# An antibody Fv against a CDGSH iron-binding domain

The binder covered a patchwork of strands, loops and a short helix on an iron-binding, CDGSH-type zinc finger domain-containing protein from Nocardioides. This surface mixed basic side chains with hydrophobic patches and exposed backbone. Every structure was a prediction, and all statements about binding were inferred from those models without measurement.

Target sequence: MSTPRPAGGRGEPAGAPSAEETGHPDVILCPGGPMLLRGDHVVTDEDGRRHRTTRPVSAVCRCGKSAIKPWCDGTHKVLPPQARP

Starting Fv, the first lead: VH: EVQLVESGGGLVQPGRSLRLSCAASGFTFSNSNMHWVRQAPGKGLEWVSGIFIGGNATGYADSVKGRFTISRDNAKNSLYLQMNSLRAEDTALYYCAKDLLLGYSPEYDPAVWGQGTMVTVSS VL: DIQMTQSPSSVSASVGDRVTITCRATQGVYYELAWYQQKPGKAPKLLIYAAEFLDSGVPSRFSGSGSGTDFTLTISSLQPEDFATYYCQQDYSVPFTFGGGTKVEIK

Predicted starting complex, target first:
């Protein structure tokens, strides 16, 4: 999977190639914060439940403390720097 | 239609307290991060406080820490700001706002602001 | 705290002009940057979130770019209804600070 920085975009139709070489990454890992997903995705949480994105950019929890997992609820923003992902 | 209606503003002397309310409708209140933002007359915007969806985290601007307390009542679709030890520099129009932060709602929700309630702190 | 510095503080421009507003953060905020429009006597309105995504219903003449510390809002062809003050806001770290604002006046 490509790891370039995402910006807004559409999910690929069936049979479409990867997002490599787009200049706009589909996934961004924010140091100390969430993973940002551009476009349509289905995220499977730790309990095996499936969640569809509903926004052009979605934030996935990496701090482990969100009340709305798998989505970020902003909790990482109030953690001390050493406790952030 | 999403609506946020602030109330509780008024004229108050320094050192006194005031409690602001924001009544919310037209969306699932418990799924939204909520914020207070103020604007002094003729000045820019200042983020004051926020309370996150789970209610397990709150944040405050340095200028109000220890004096202001944000809270929410999801059963009443209401947001509150308790403002203690008020100072002249707290004079501002106070806005209630929802979902100012990127990507924290499981559903698409645009950021929306109320029309504000005016707080004037003077002798 | 992360301070946000907007430039310019004001600009006078004609209908049809390209207007560029910049916002600089004292620390990196990645893509967690929003732009708001505020007309006199009105509440702010979201224009752009995540540095570059237009909110629903925002005209395509508005665009945002940048990441990290340096961000730009561009109005490609200024219209009379674009007279307003524009604010950036970082939403990376509490407190979620705003820039000082840029007032756009139509000549």
């Amino acid at each position: 999977m490509s790891t370039p920085r995402p910006a807004g975009g559409r999910g690929e139709p069936a049979g479409a190639p990867s997002a490599e070489e787009t200049g706009h990454p589909d996934v961004i890992l924010c140091p100390g914060g969430p993973m940002l997903l551009r476009g349509d995705h289905v995220v499977t949480d730790e309990d095996g439940r499936r969640h569809r994105t509903t926004r052009p950019v979605s934030a996935v929890c990496r701090c482990g403390k969100s009340a709305i997992k798998p989505w970020c609820d902003g909790t990482h923003k109030v953690l001390p720097p050493q406790a952030r992902p | 239609e999403v609506q946020l209606v602030e109330s509780g503003g008024g004229l108050v002397q320094p050192g006194r307290s005031l409690r602001l309310s924001c009544a919310a409708s037209g969306f699932t209140f418990s799924n939204s991060n909520m914020h207070w933002v103020r604007q002094a007359p003729g000045k820019g915007l200042e983020w004051v406080s926020g309370i996150f969806i789970g209610g397990n985290a709150t944040g405050y601007a340095d200028s109000v820490k220890g004096r202001f307390t944000i809270s929410r009542d999801n059963a009443k679709n209401s947001l509150y700001l308790q403002m203690n030890s008020l100072r002249a520099e707290d004079t501002a129009l106070y806005y209630c706002a929802k979902d100012l932060l990127l990507g924290y709602s499981p559903e698409y929700d645009p950021a929306v602001w109320g029309q504000g309630t005016m707080v004037t702190v003077s002798s | 705290d992360i301070q946000m510095t907007q430039s310019p503080s004001s600009v006078s421009a004609s209908v049809g002009d390209r207007v560029t507003i910049t916002c600089r953060a004292t620390q990196g905020v990645y893509y967690e940057l929003a732009w708001y429009q505020q007309k006199p006597g009105k509440a702010p309105k979201l224009l752009i979130y995540a540095a570059e995504f237009l909110d629903s219903g925002v005209p395509s003449r508005f665009s945002g770019s940048g990441s990290g510390t340096d961000f730009t809002l561009t109005i490609s062809s200024l219209q009379p209804e674009d007279f307003a003050t524009y604010y950036c806001q970082q939403d990376y770290s509490v407190p979620f600070t705003f820039g000082g604002g840029t007032k756009v006046e139509i000549k």

Numbering runs sequentially along each chain. Binder residues are labelled heavy or light, and all others belong to the target.

## Heavy CDR3 and the light-chain acids

The first mutant was heavy Y104S/E107D/Y108F. Heavy Y104 had rested against target C72 and K77, while the other two grazed T54 and R55. Predicted affinity was essentially unchanged, and the lead stayed. The pose shifted, with the serine only brushing T54 and R55, suggesting that the tyrosine's packing was dispensable.

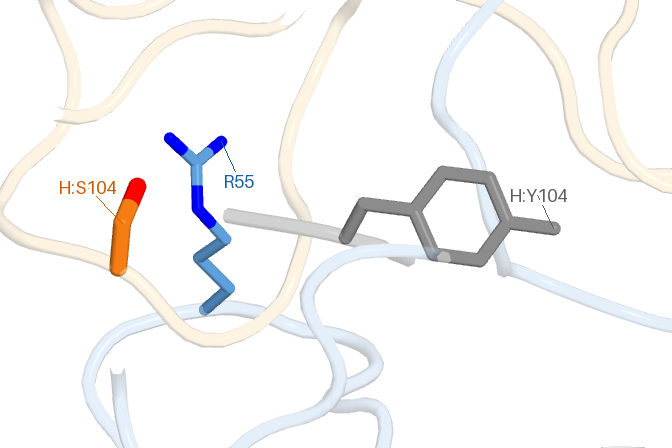
Heavy Y104S near target R55, with the old binder laid onto the new pose; old side chains are gray, new ones orange and target residues blue. Dashes in these pictures mark polar contacts in a single prediction; some don't hold up in repeat predictions, and the text doesn't count them.

Heavy Y108W was paired with light E52L, which replaced a salt-bridge partner of R38. The score rated this mutant level with the current lead, which was kept. In a shifted pose, the tryptophan formed a backbone hydrogen bond with R55 and the leucine lay against H24, perhaps offsetting the lost charge pair.

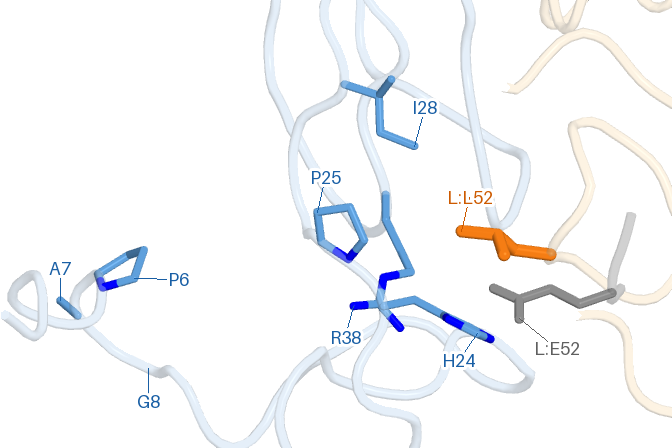
Light E52L with target H24, I28 and R38.

Heavy D109I and light D91Y removed aspartates that had made backbone hydrogen bonds with R55 and K77, respectively. The mutant underperformed in silico and could not be placed reliably. Losing acids beside basic target residues was a plausible cause, although neither replacement was tested alone.

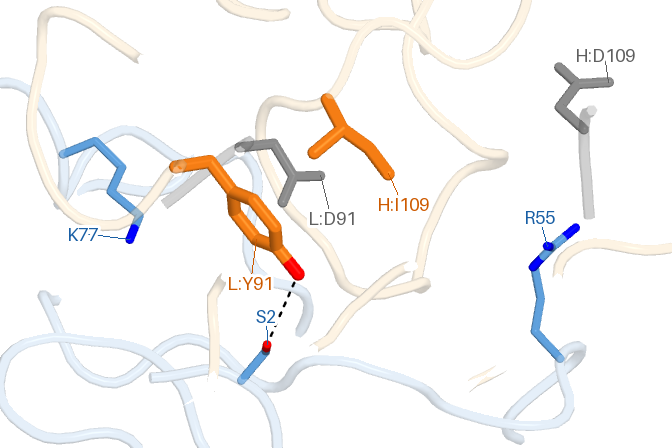
Light D91Y and heavy D109I with target R55 and K77.

Heavy L101V/P106L/E107L altered a leucine touching K77, a proline with a backbone hydrogen bond to T54, and a glutamate skimming T54 and R55. Predicted affinity was lower. No dependable pose emerged to explain why, though removing proline may have loosened the loop.

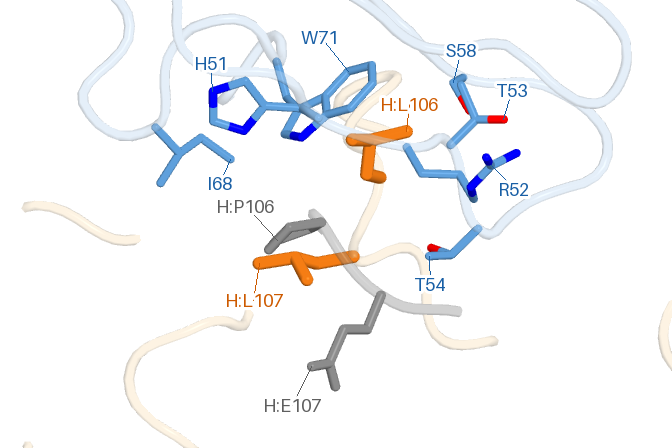
Heavy P106L/E107L laid onto the earlier pose, near target T54, I68 and W71.

Heavy Y104N/S105D exchanged the ring lying against C72 and K77, and a serine at the edge of R55. This mutant was superior by the score and became the current lead. The asparagine made no stable contact, and the aspartate only brushed T54. However, heavy L102 now packed against R55, heavy P106 against T54, and light Y92 gained a backbone hydrogen bond with R84, so the benefit was probably indirect.

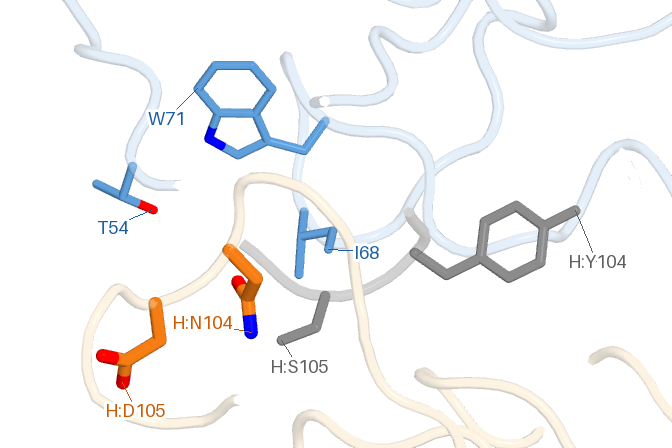
Heavy Y104N/S105D near target T54, I68 and W71, with the old binder laid onto the new pose.

## Around the target helix and W71

In heavy A57R/L100K/Y108F, the original alanine had grazed V78, the leucine had grazed R55, and the tyrosine had no lasting contact in the current lead. Predicted affinity was higher, and all three replacements were carried forward.

The arginine lay along T75 and V78, and the phenylalanine met I68. Heavy L102 traded its R55 packing for a backbone-to-backbone hydrogen bond with A59, while heavy N104 bonded to W71 and the R52 backbone. These gains apparently outweighed the loss of heavy P106 packing and the new lysine's proximity to positively charged R55.

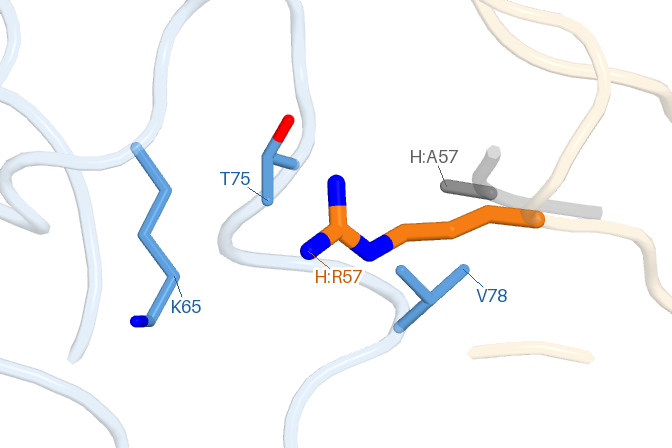
Heavy A57R with target K65, T75 and V78.

Heavy I53V and light E32D each removed a single carbon. The isoleucine had packed against A67 and D73, while the glutamate had touched and hydrogen-bonded H76 and formed a salt bridge with K77. The mutant underperformed badly in silico, with no trustworthy pose. One or both positions probably needed the longer reach.

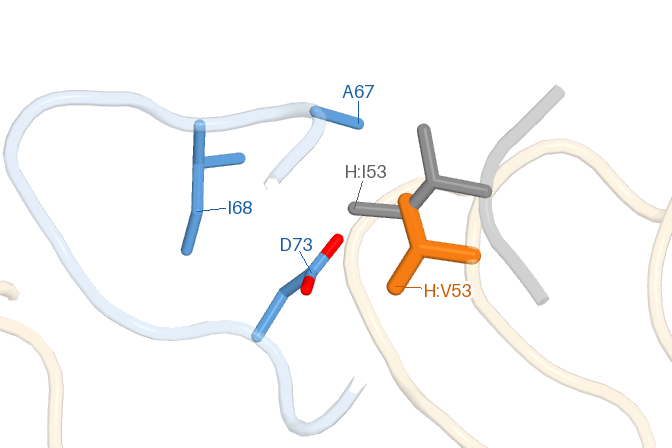
Heavy I53V with target A67, I68 and D73.

Heavy N104Y/D105S/F108Y restored three starting residues. The asparagine had hydrogen-bonded R52, T54 and W71, the aspartate had made a backbone hydrogen bond with R55, and the phenylalanine had covered I68. The result was inferior by the score. Heavy Y104 took over the I68 contact, but those hydrogen bonds disappeared, along with the heavy L102 bond to A59. The small polar residues seemed better suited to this arrangement of the loop.

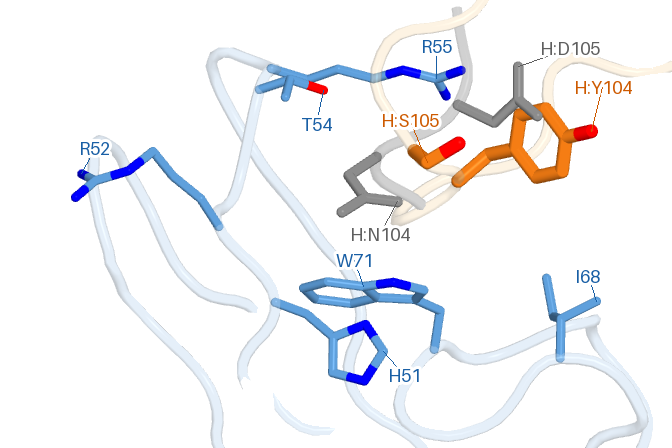
Heavy N104Y/D105S with target R52, T54, R55, I68 and W71.

Heavy F52A/R57F was combined with light Y31V. The original residues had packed against G74 and V78, T75 and V78, and I28, respectively. Predicted affinity was far lower, and the binding geometry was unresolved. Stripping two aromatic rings from their patches was a likely cost, but could not be separated from the arginine replacement.

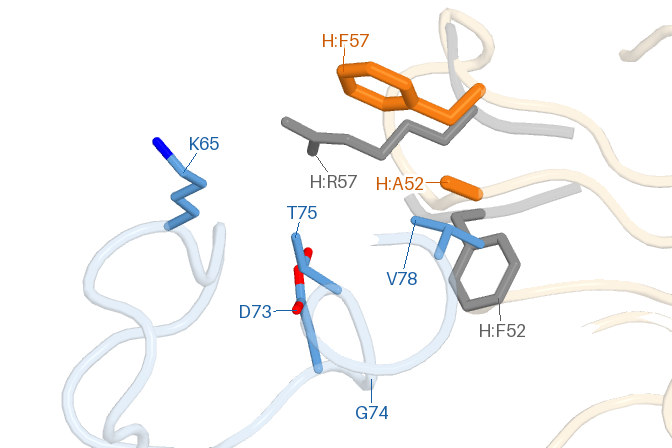
Heavy R57F/F52A laid onto the earlier pose, near target G74, T75 and V78.

## The heavy CDR3 tip and light CDR3

Heavy G103M/D105T changed two residues with backbone hydrogen bonds to R55. This mutant was markedly inferior by the score. Methionine reached W71, but both R55 bonds vanished, heavy N104 lost its bonds to T54 and W71, and heavy F108 left I68. The new packing may have come at the expense of the surrounding network.

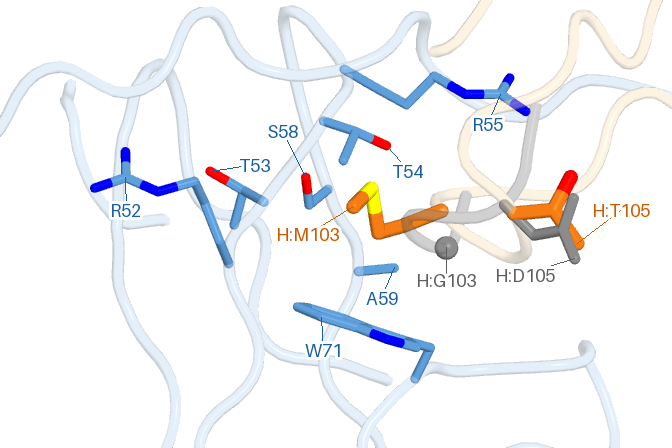
Heavy G103M/D105T with target T54, R55 and W71.

Heavy N104G/F108L removed the asparagine linking R52, T54 and W71 and the ring on I68, while light S93D replaced a serine skirting K77 and R84. The mutant underperformed in silico. Although the aspartate formed a salt bridge with R84, the glycine and leucine kept only glancing contacts. One new charge pair apparently could not repay those losses.

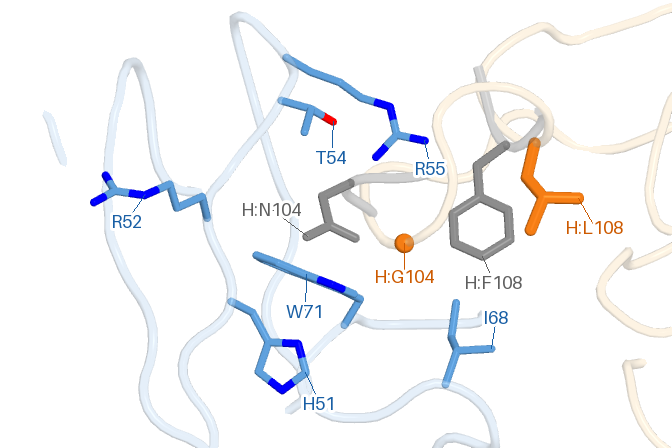
Heavy N104G/F108L with target R52, T54, I68 and W71.

Heavy G103P accompanied light Y92W/V94A. The glycine had a backbone hydrogen bond with R55, the tyrosine had one with R84 and packed against it, and the valine brushed K77 and V78. Predicted affinity was much lower. Both bonds survived, tryptophan spread over C30 through G33, and alanine bonded to the K77 backbone. Yet the pose moved, breaking the hydrogen bonds from heavy L102 to A59 and heavy N104 to W71, which may have mattered more.

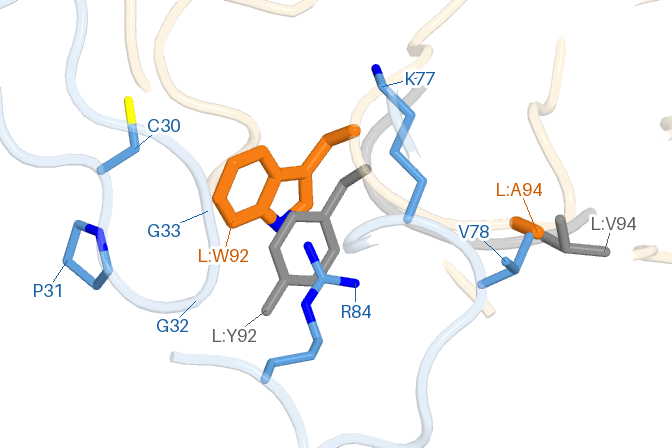
Light Y92W/V94A with target C30 through G33, K77, V78 and R84.

## The target strands and the K65 loop

Heavy N31L/L102F was joined by light Y31S. The asparagine had grazed I68, the leucine had fitted against S58 and A59 with a backbone bond to the latter, and the tyrosine had covered I28. The score judged this mutant greatly inferior, and no credible pose was found. Crowding at A59 or uncovering I28 could have been responsible.

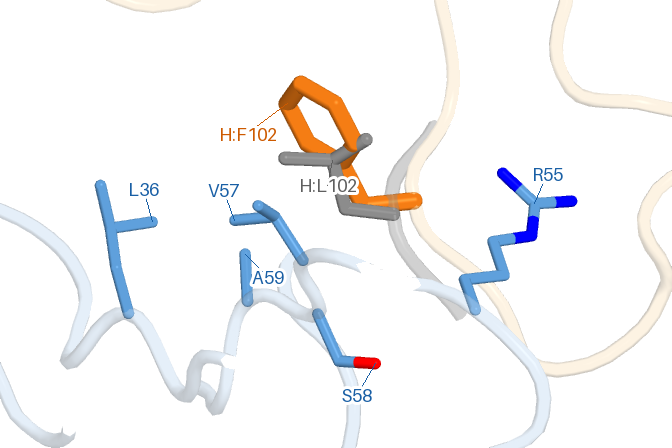
Heavy L102F with target V57, S58 and A59.

Heavy G54S/G55E/D99E changed three residues that had no consistent target contact. It outperformed the current lead in silico and took its place. The serine hydrogen-bonded the K65 backbone, and heavy E99 formed a salt bridge with K77, probably thanks to its extra methylene. Heavy E55 made no stable contact.

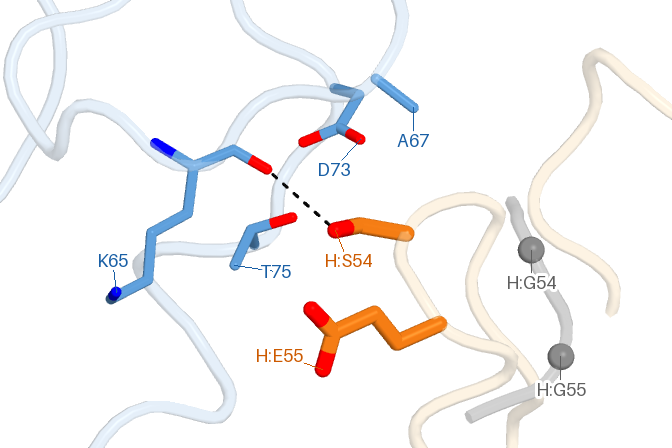
Heavy G54S/G55E near target K65, A67 and D73, with the old binder laid onto the new pose.

## Beside W71 and R84

Heavy G103T was paired with light Y92Q. By now the glycine only skimmed R55 and W71, while the tyrosine retained its packing and backbone bond with R84. Predicted affinity was higher, and both replacements were kept.

Threonine packed against W71 and heavy F52 gained contact with K77, whereas glutamine only brushed its neighbours. Unlike the methionine and proline mutants, this one preserved the heavy N104 bond to W71. Threonine's compact shape may have helped, although every replacement at heavy 103 came with other changes.

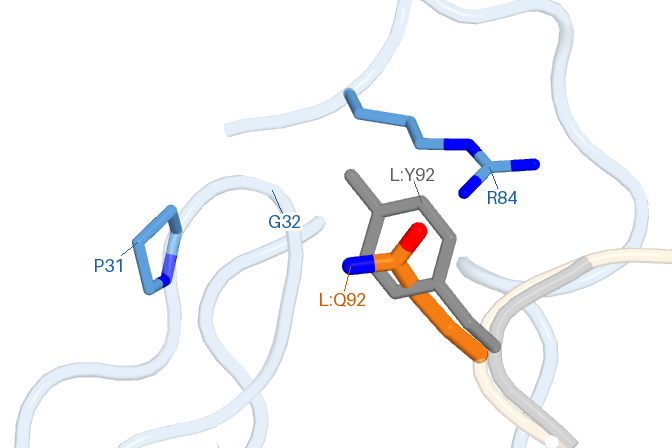
Light Y92Q with target P31, G32 and R84.

## What the surface favored

That last mutant was the best overall, with a confidently modelled interface and far higher predicted affinity than the start. It carried heavy G54S/G55E/A57R/D99E/L100K/G103T/Y104N/S105D/Y108F and light Y92Q.

Final Fv: VH: EVQLVESGGGLVQPGRSLRLSCAASGFTFSNSNMHWVRQAPGKGLEWVSGIFISENRTGYADSVKGRFTISRDNAKNSLYLQMNSLRAEDTALYYCAKEKLLTNDPEFDPAVWGQGTMVTVSS VL: DIQMTQSPSSVSASVGDRVTITCRATQGVYYELAWYQQKPGKAPKLLIYAAEFLDSGVPSRFSGSGSGTDFTLTISSLQPEDFATYYCQQDQSVPFTFGGGTKVEIK

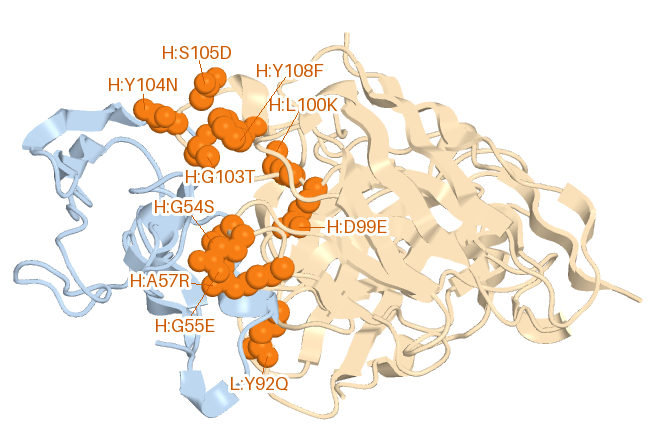
The final complex, with the target pale blue, the binder pale orange and side chains that differ from the start as orange spheres.

The predictions favored acids around target K77, supplied by heavy E99, light E32 and light D91, with heavy D109 pairing with R55. The salt bridge from light E52 to R38 appeared more negotiable.

For packing, the models favored aromatic rings at heavy 52 over G74 and V78, heavy 108 on I68 and light 31 on I28. Heavy I53 and L102 fitted A67 and A59, and the long heavy R57 lay along the helix. Small polar side chains suited the rest: heavy S54 at the K65 backbone, and heavy T103 and N104 at W71.

Mutants that shortened or removed the K77 acids, stripped those rings, or gained contacts while breaking the hydrogen bonds to A59 and W71 were predicted to bind less well. Because replacements always came in groups, the evidence argued against those combinations more firmly than against any single residue.